# Design review: a minibinder against a Micromonospora DUF3558 protein

The binder covers a patch of strands and loops on the DUF3558 domain-containing protein from Micromonospora, with a helix along one edge. This surface mixes hydrophobic side chains with charged and polar groups. All structures and outcomes here are computed predictions, plausible but untested by experiment.

Target sequence: MPAGANGGGSDGDGIDEGSGGNAAIPSCPFTPERASEIVGRAMHADGNCLFRDGNGVAILTVTLASELAGSATFAYSREQAGKRYEGVAAVDKGDQGYLAAGETEAEAVVISGAGAFTVQISSFASDAAANEALLRKLIAAIPG

Starting binder, 64 residues: NSSLSPSELRAILRFLVYIREILINIWRNPRLSDGMYRRISRLLKILKRIWIRTAERLERAERQ

The binder's first helix runs from target G56 and V57 across I59 and E105 to R84 and Y85. Its second helix reaches target R84, E103 and T104, and both meet target F124. Each trial modifies the baseline, the best design so far, and swaps carry forward only where stated.

## 1. I24T+W27F

Binder I24 rests against target E105, and binder W27 against target R84, Y85 and E105. In our computational screen, I24T+W27F is predicted to strengthen binding, and it becomes the baseline.

F27 keeps the same partners with a smaller ring. T24 adds hydrogen bonds to target E105 and S122, and binder R20 also gains one to S122. A hydroxyl plausibly suits this polar spot, though neither swap can be credited alone.

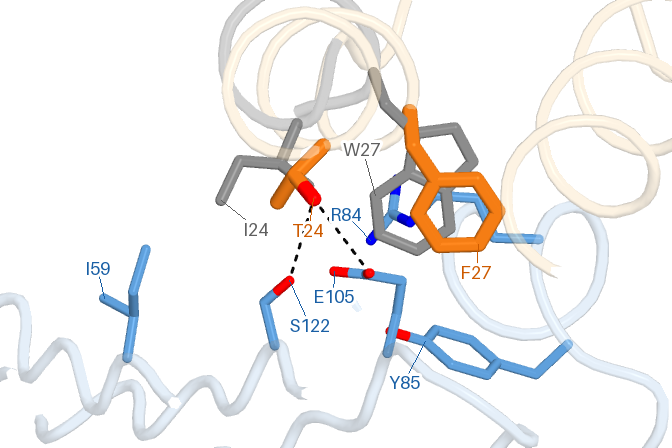
I24T+W27F near target R84, Y85, E105 and S122, with old side chains gray, new ones orange and target residues blue. The close-ups each come from a single predicted structure, whose polar contacts are dashed; only those that persist from model to model count as bonds in the text.

## 2. R28S+W51L

Binder R28 forms a salt bridge with target E105 and touches Q120, while binder W51 covers target V57 and F124. Compared with the baseline, R28S+W51L is predicted to reduce affinity.

The binder shifts position, S28 makes no lasting contact, and L51 retains only target V57. The shorter side chains probably lack the necessary reach.

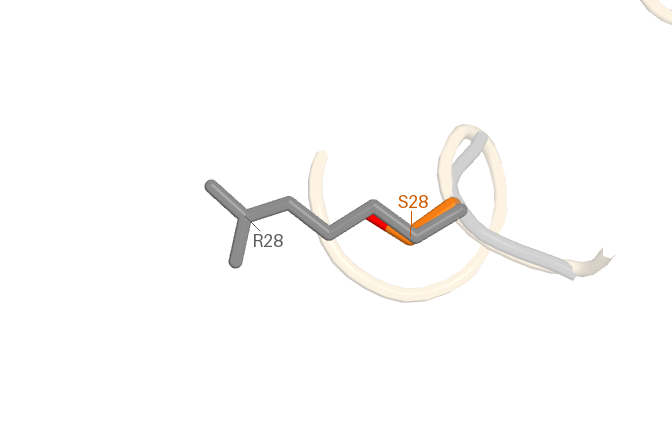
R28S, with the old binder laid onto the new pose and no target residue close enough to draw.

## 3. L16Y+R20Y

Binder L16 grazes target F124. Binder R20 lies against that ring and hydrogen-bonds to target S122 and the backbone of G56 and V57. If L16Y+R20Y goes ahead, the baseline is expected to remain by far the better binder.

Y16 finds no steady partner. Y20 makes backbone hydrogen bonds of its own, but binder T24 loses its bond to target S122 and binder V17 leaves target F124. The bulky ring may displace its neighbors.

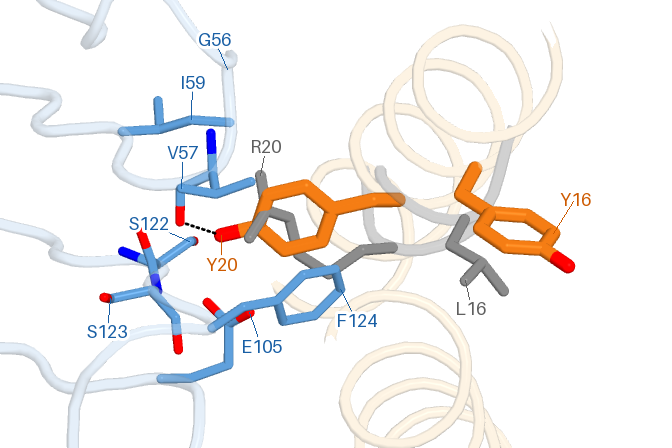
L16Y+R20Y beside target V57, I59, S122, S123 and F124.

## 4. E21A+T24N

Binder E21 pairs with target R52 and touches I59, while binder T24 hydrogen-bonds to target E105 and S122. Our screen predicts that E21A+T24N greatly weakens binding.

A21 has no stable contact, and N24 bonds to target E105 but not S122. The missing salt bridge and hydrogen bond likely outweigh a new bond from binder R28 to target Q120.

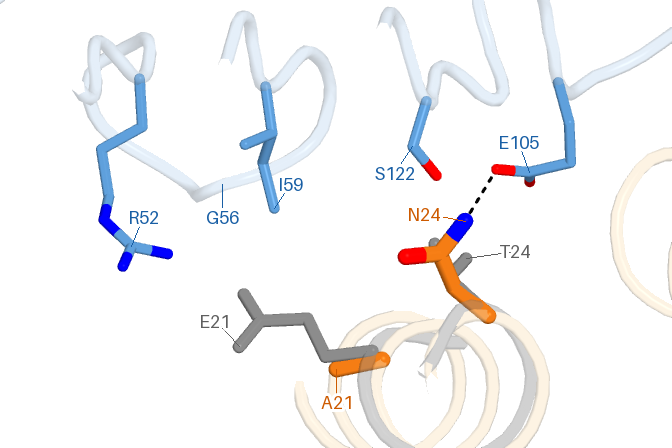
E21A+T24N with target R52, I59, E105 and S122.

## 5. V17N+P30N

Binder V17 sits against target G56 and F124, and binder P30, in a loop, against target Y76. Relative to the baseline, V17N+P30N is predicted to preserve affinity, and it is not kept.

N17 trades target F124 for a hydrogen bond to the N55 backbone, while N30 only brushes the target helix. Gains and losses may roughly cancel.

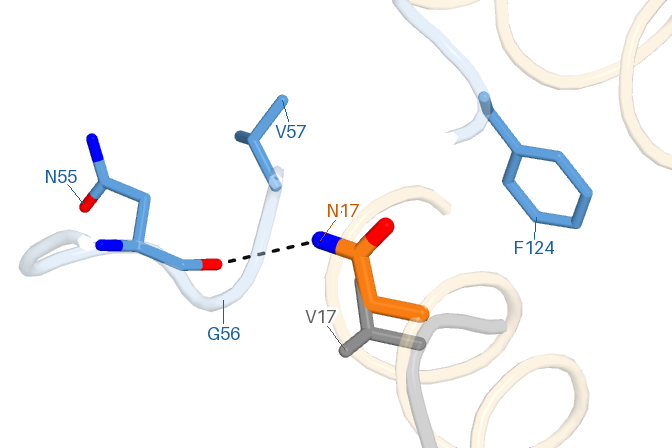
V17N beside target N55, G56, V57 and F124.

## 6. E21W+K48I

Binder E21 and K48 form salt bridges with target R52 and E103, respectively. K48 also meets target T104, F124 and the S126 backbone. If E21W+K48I is made, the baseline is predicted to remain the better binder.

The binder docks differently, with W21 on target R84 and I48 on target T63. The lost charge pairs may help set its orientation.

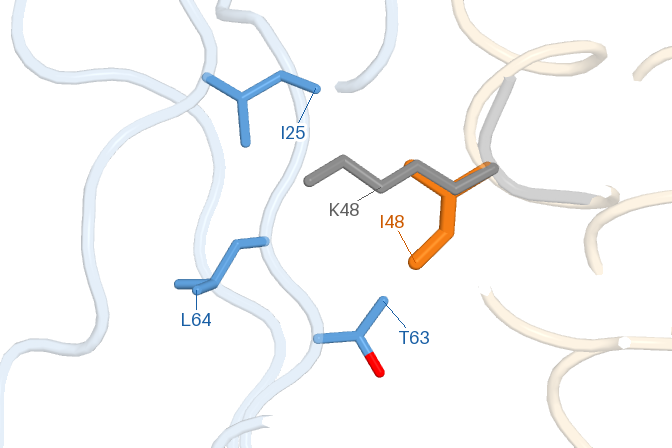
K48I near target I25, T63 and L64, with the old binder laid onto the new pose.

## 7. R20Y+L47F

Binder R20 bonds to target G56, V57 and S122, and shares target F124 with binder L47. In the screen, R20Y+L47F is predicted to weaken binding sharply.

No reliable arrangement of the complex emerges, so contacts cannot explain the result. Crowding by the added rings is one possibility.

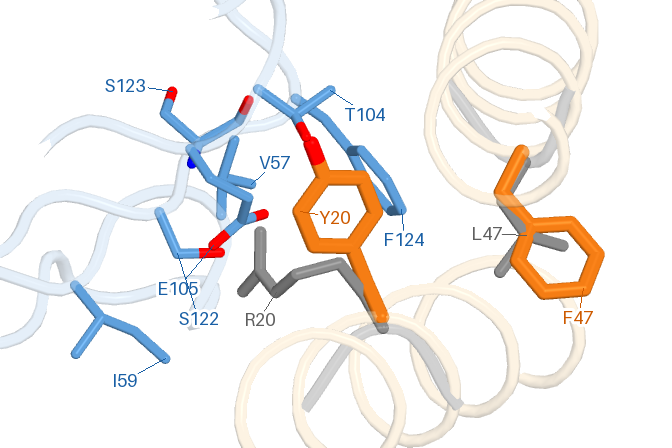
R20Y+L47F laid onto the earlier pose, near target V57, S122 and F124.

## 8. V17M+W51M

Binder V17 touches target G56, binder W51 touches target V57, and both meet target F124. Against the baseline, V17M+W51M is predicted to reduce affinity greatly.

The methionines keep target G56 and V57, but neither holds F124, and binder R20 loses it too. Flexible chains seem to enclose this ring poorly.

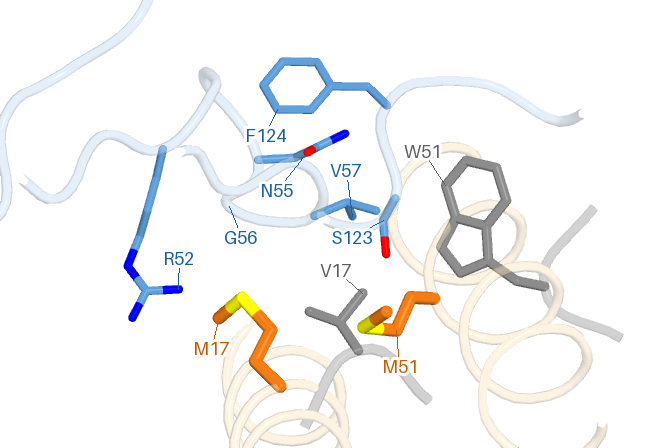
V17M+W51M around target G56, V57 and F124.

## 9. V17A+L44R

Binder V17 contacts target G56 and F124, while binder L44 lies against target E105. Should V17A+L44R go ahead, the baseline is expected to bind far better.

R44 gains a salt bridge to target E105 and a hydrogen bond to S122. However, A17 no longer reaches target F124, and binder F27 loses target R84. The new polar contacts apparently fail to repay the disturbed packing.

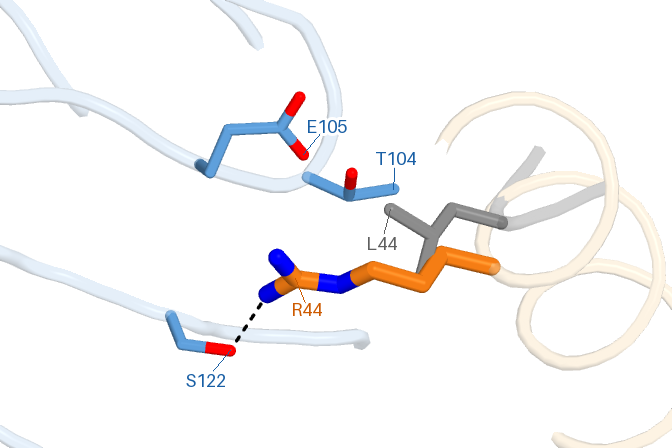
L44R beside target T104, E105 and S122.

## 10. R20I+L47K

Binder R20 and L47 both touch target F124, with R20 also bonding to target G56, V57 and S122. Our screen predicts much weaker binding for R20I+L47K.

The binder cannot be placed with confidence, leaving only a chemical guess: an isoleucine side chain cannot hydrogen-bond, and lysine brings charge to a hydrophobic contact.

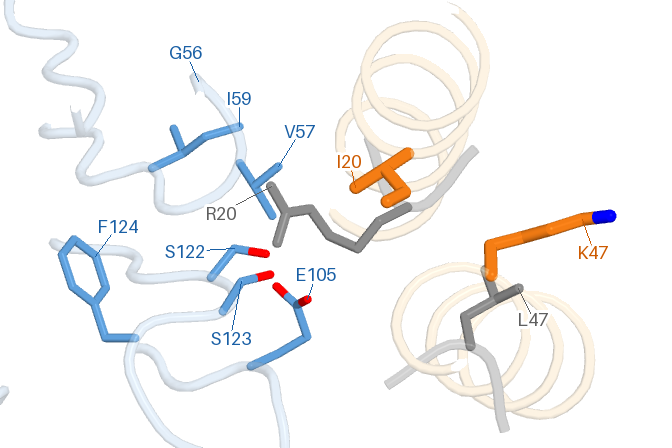
R20I+L47K with target G56, V57, S122 and F124.

## 11. R28L+L44K

Binder R28 pairs with target E105 and touches Q120, and binder L44 also contacts E105. Compared with the baseline, R28L+L44K is predicted to lower affinity steeply.

L28 loses steady contact. K44 forms a salt bridge with target E105, but binder T24 lets go of that glutamate. As in trial 9, a positive charge at position 44 may unsettle existing contacts.

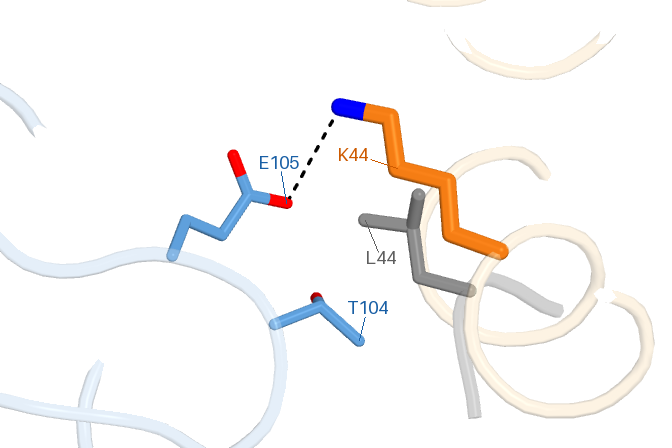
L44K next to target T104 and E105.

## 12. L16Y+F27M

Binder L16 skims target F124, and binder F27 rests on target R84, Y85 and E105. If L16Y+F27M goes ahead, the baseline is predicted to stay the stronger binder.

Y16 remains peripheral, while M27 loses target Y85 and only grazes R84 and E105. A flat ring probably fills this site better.

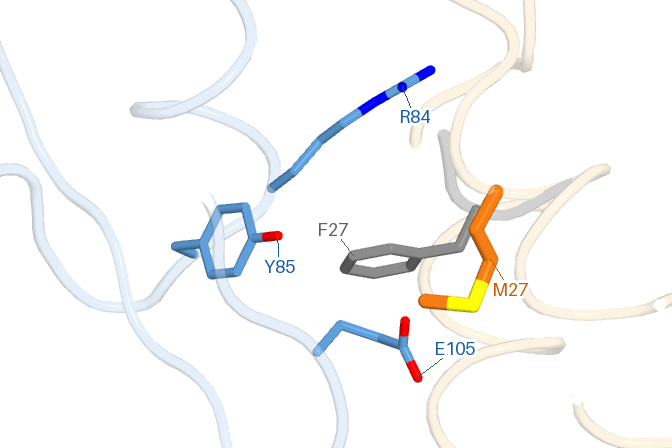
F27M against target R84, Y85 and E105.

## 13. F27K+K45N

Binder F27 spans target R84, Y85 and E105, and binder K45 touches target E103. In our screen, F27K+K45N is predicted to weaken binding severely.

K27 forms a salt bridge with target E105 but gives up R84 and Y85, and N45 hardly reaches the target. A charge pair again seems a poor exchange for packing.

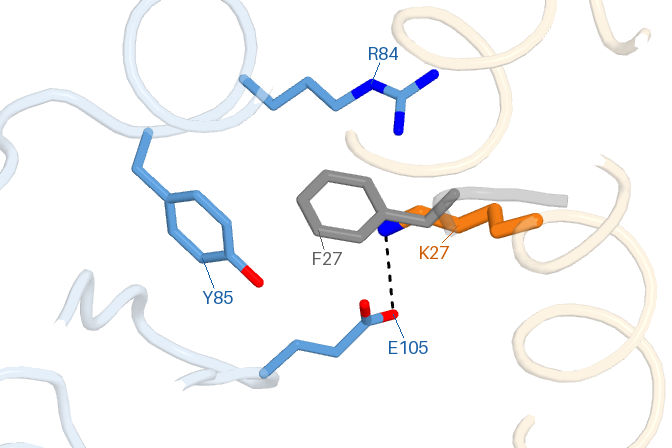
F27K among target R84, Y85 and E105.

## 14. R20Y+K48W

Binder R20 bonds to target G56, V57 and S122, and binder K48 to target E103 and S126. Relative to the baseline, R20Y+K48W is predicted to cut affinity sharply.

The modelled placement is too uncertain to interpret. Rings may simply be unable to reproduce the bonds of these flexible, charged side chains.

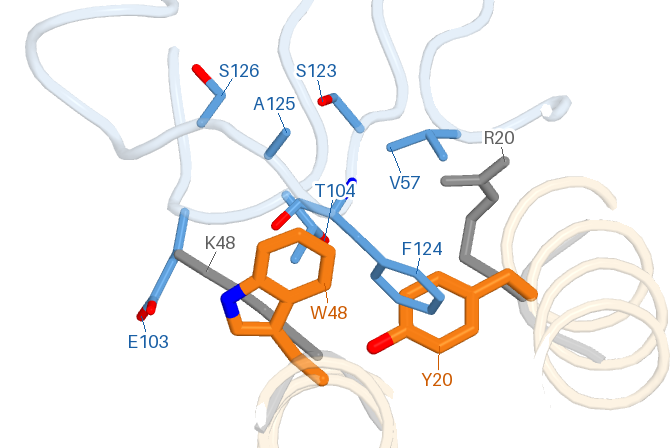
R20Y+K48W laid onto the earlier pose, near target V57, E103, F124 and S126.

## 15. L16V+F27Q

Binder L16 lightly touches target F124, while binder F27 covers target R84, Y85 and E105. If L16V+F27Q is made, the baseline is expected to remain much the better binder.

V16 settles against target F124, and Q27 hydrogen-bonds to target E105 but leaves R84 and Y85. Binder T24 loses its own bond to that glutamate. Removing the ring is again a likely cost.

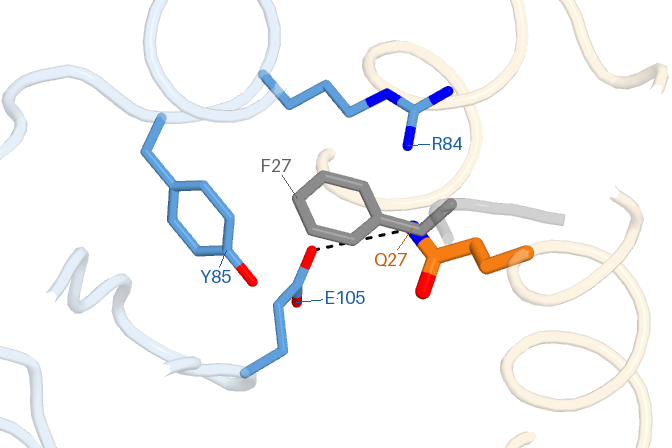
F27Q beside target R84, Y85 and E105.

## 16. V17I+R20K

Binder V17 touches target G56 and F124, while binder R20 lies on target F124 and bonds to G56, V57 and S122. In our screen, V17I+R20K is predicted to strengthen binding, and it becomes the baseline.

I17 adds contact with target V57. K20 gives up the V57 bond but keeps target G56, S122 and F124, adding the S122 backbone and contact with S123. A larger branched residue beside a slimmer cation may fit more closely, though their contributions cannot be separated.

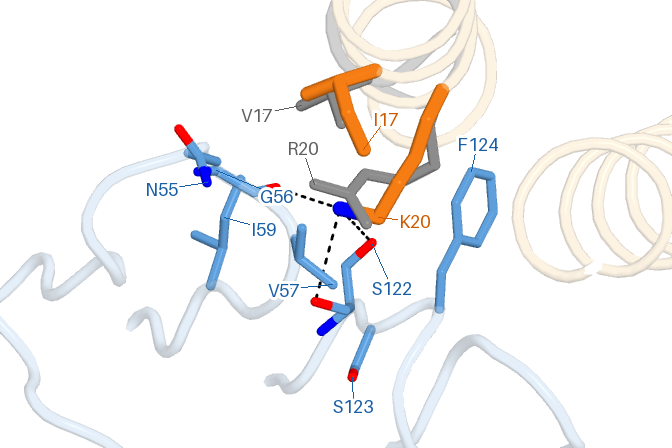
V17I+R20K with target G56, V57, S122, S123 and F124.

## What this target wants from a binder

The best design carries V17I+R20K+I24T+W27F, from trials 1 and 16, and is predicted to bind far better than the start.

Final sequence: NSSLSPSELRAILRFLIYIKEILTNIFRNPRLSDGMYRRISRLLKILKRIWIRTAERLERAERQ

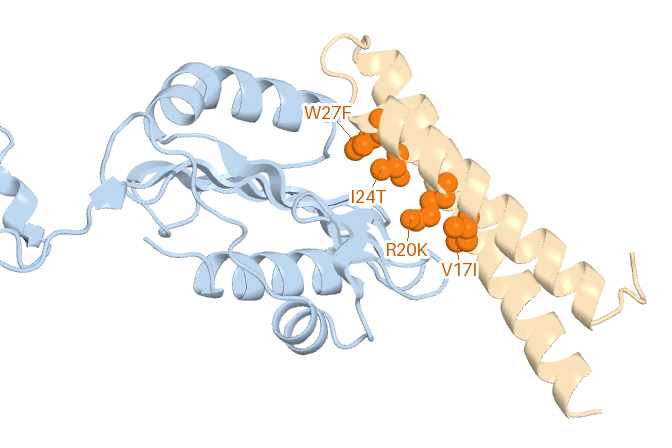
The final complex, with the target pale blue, the binder pale orange and side chains that differ from the start as orange spheres.

The predictions favor enclosing target F124 with hydrophobic binder residues I17, L47 and W51, alongside a flexible cation at position 20 that bonds to the target backbone. They also favor threonine at 24, bridging target E105 and S122, and an aromatic ring at 27 against target R84 and Y85. Salt bridges from binder E21 to target R52 and from binder K48 to target E103 appear worth keeping, as do binder R28 and L44.

Designs are predicted to fare worse with tyrosine or isoleucine at 20, without the rings at 27 or 51, or with a new positive charge facing target E105 from 27 or 44. Because all swaps come in pairs, these preferences for single positions remain inferences.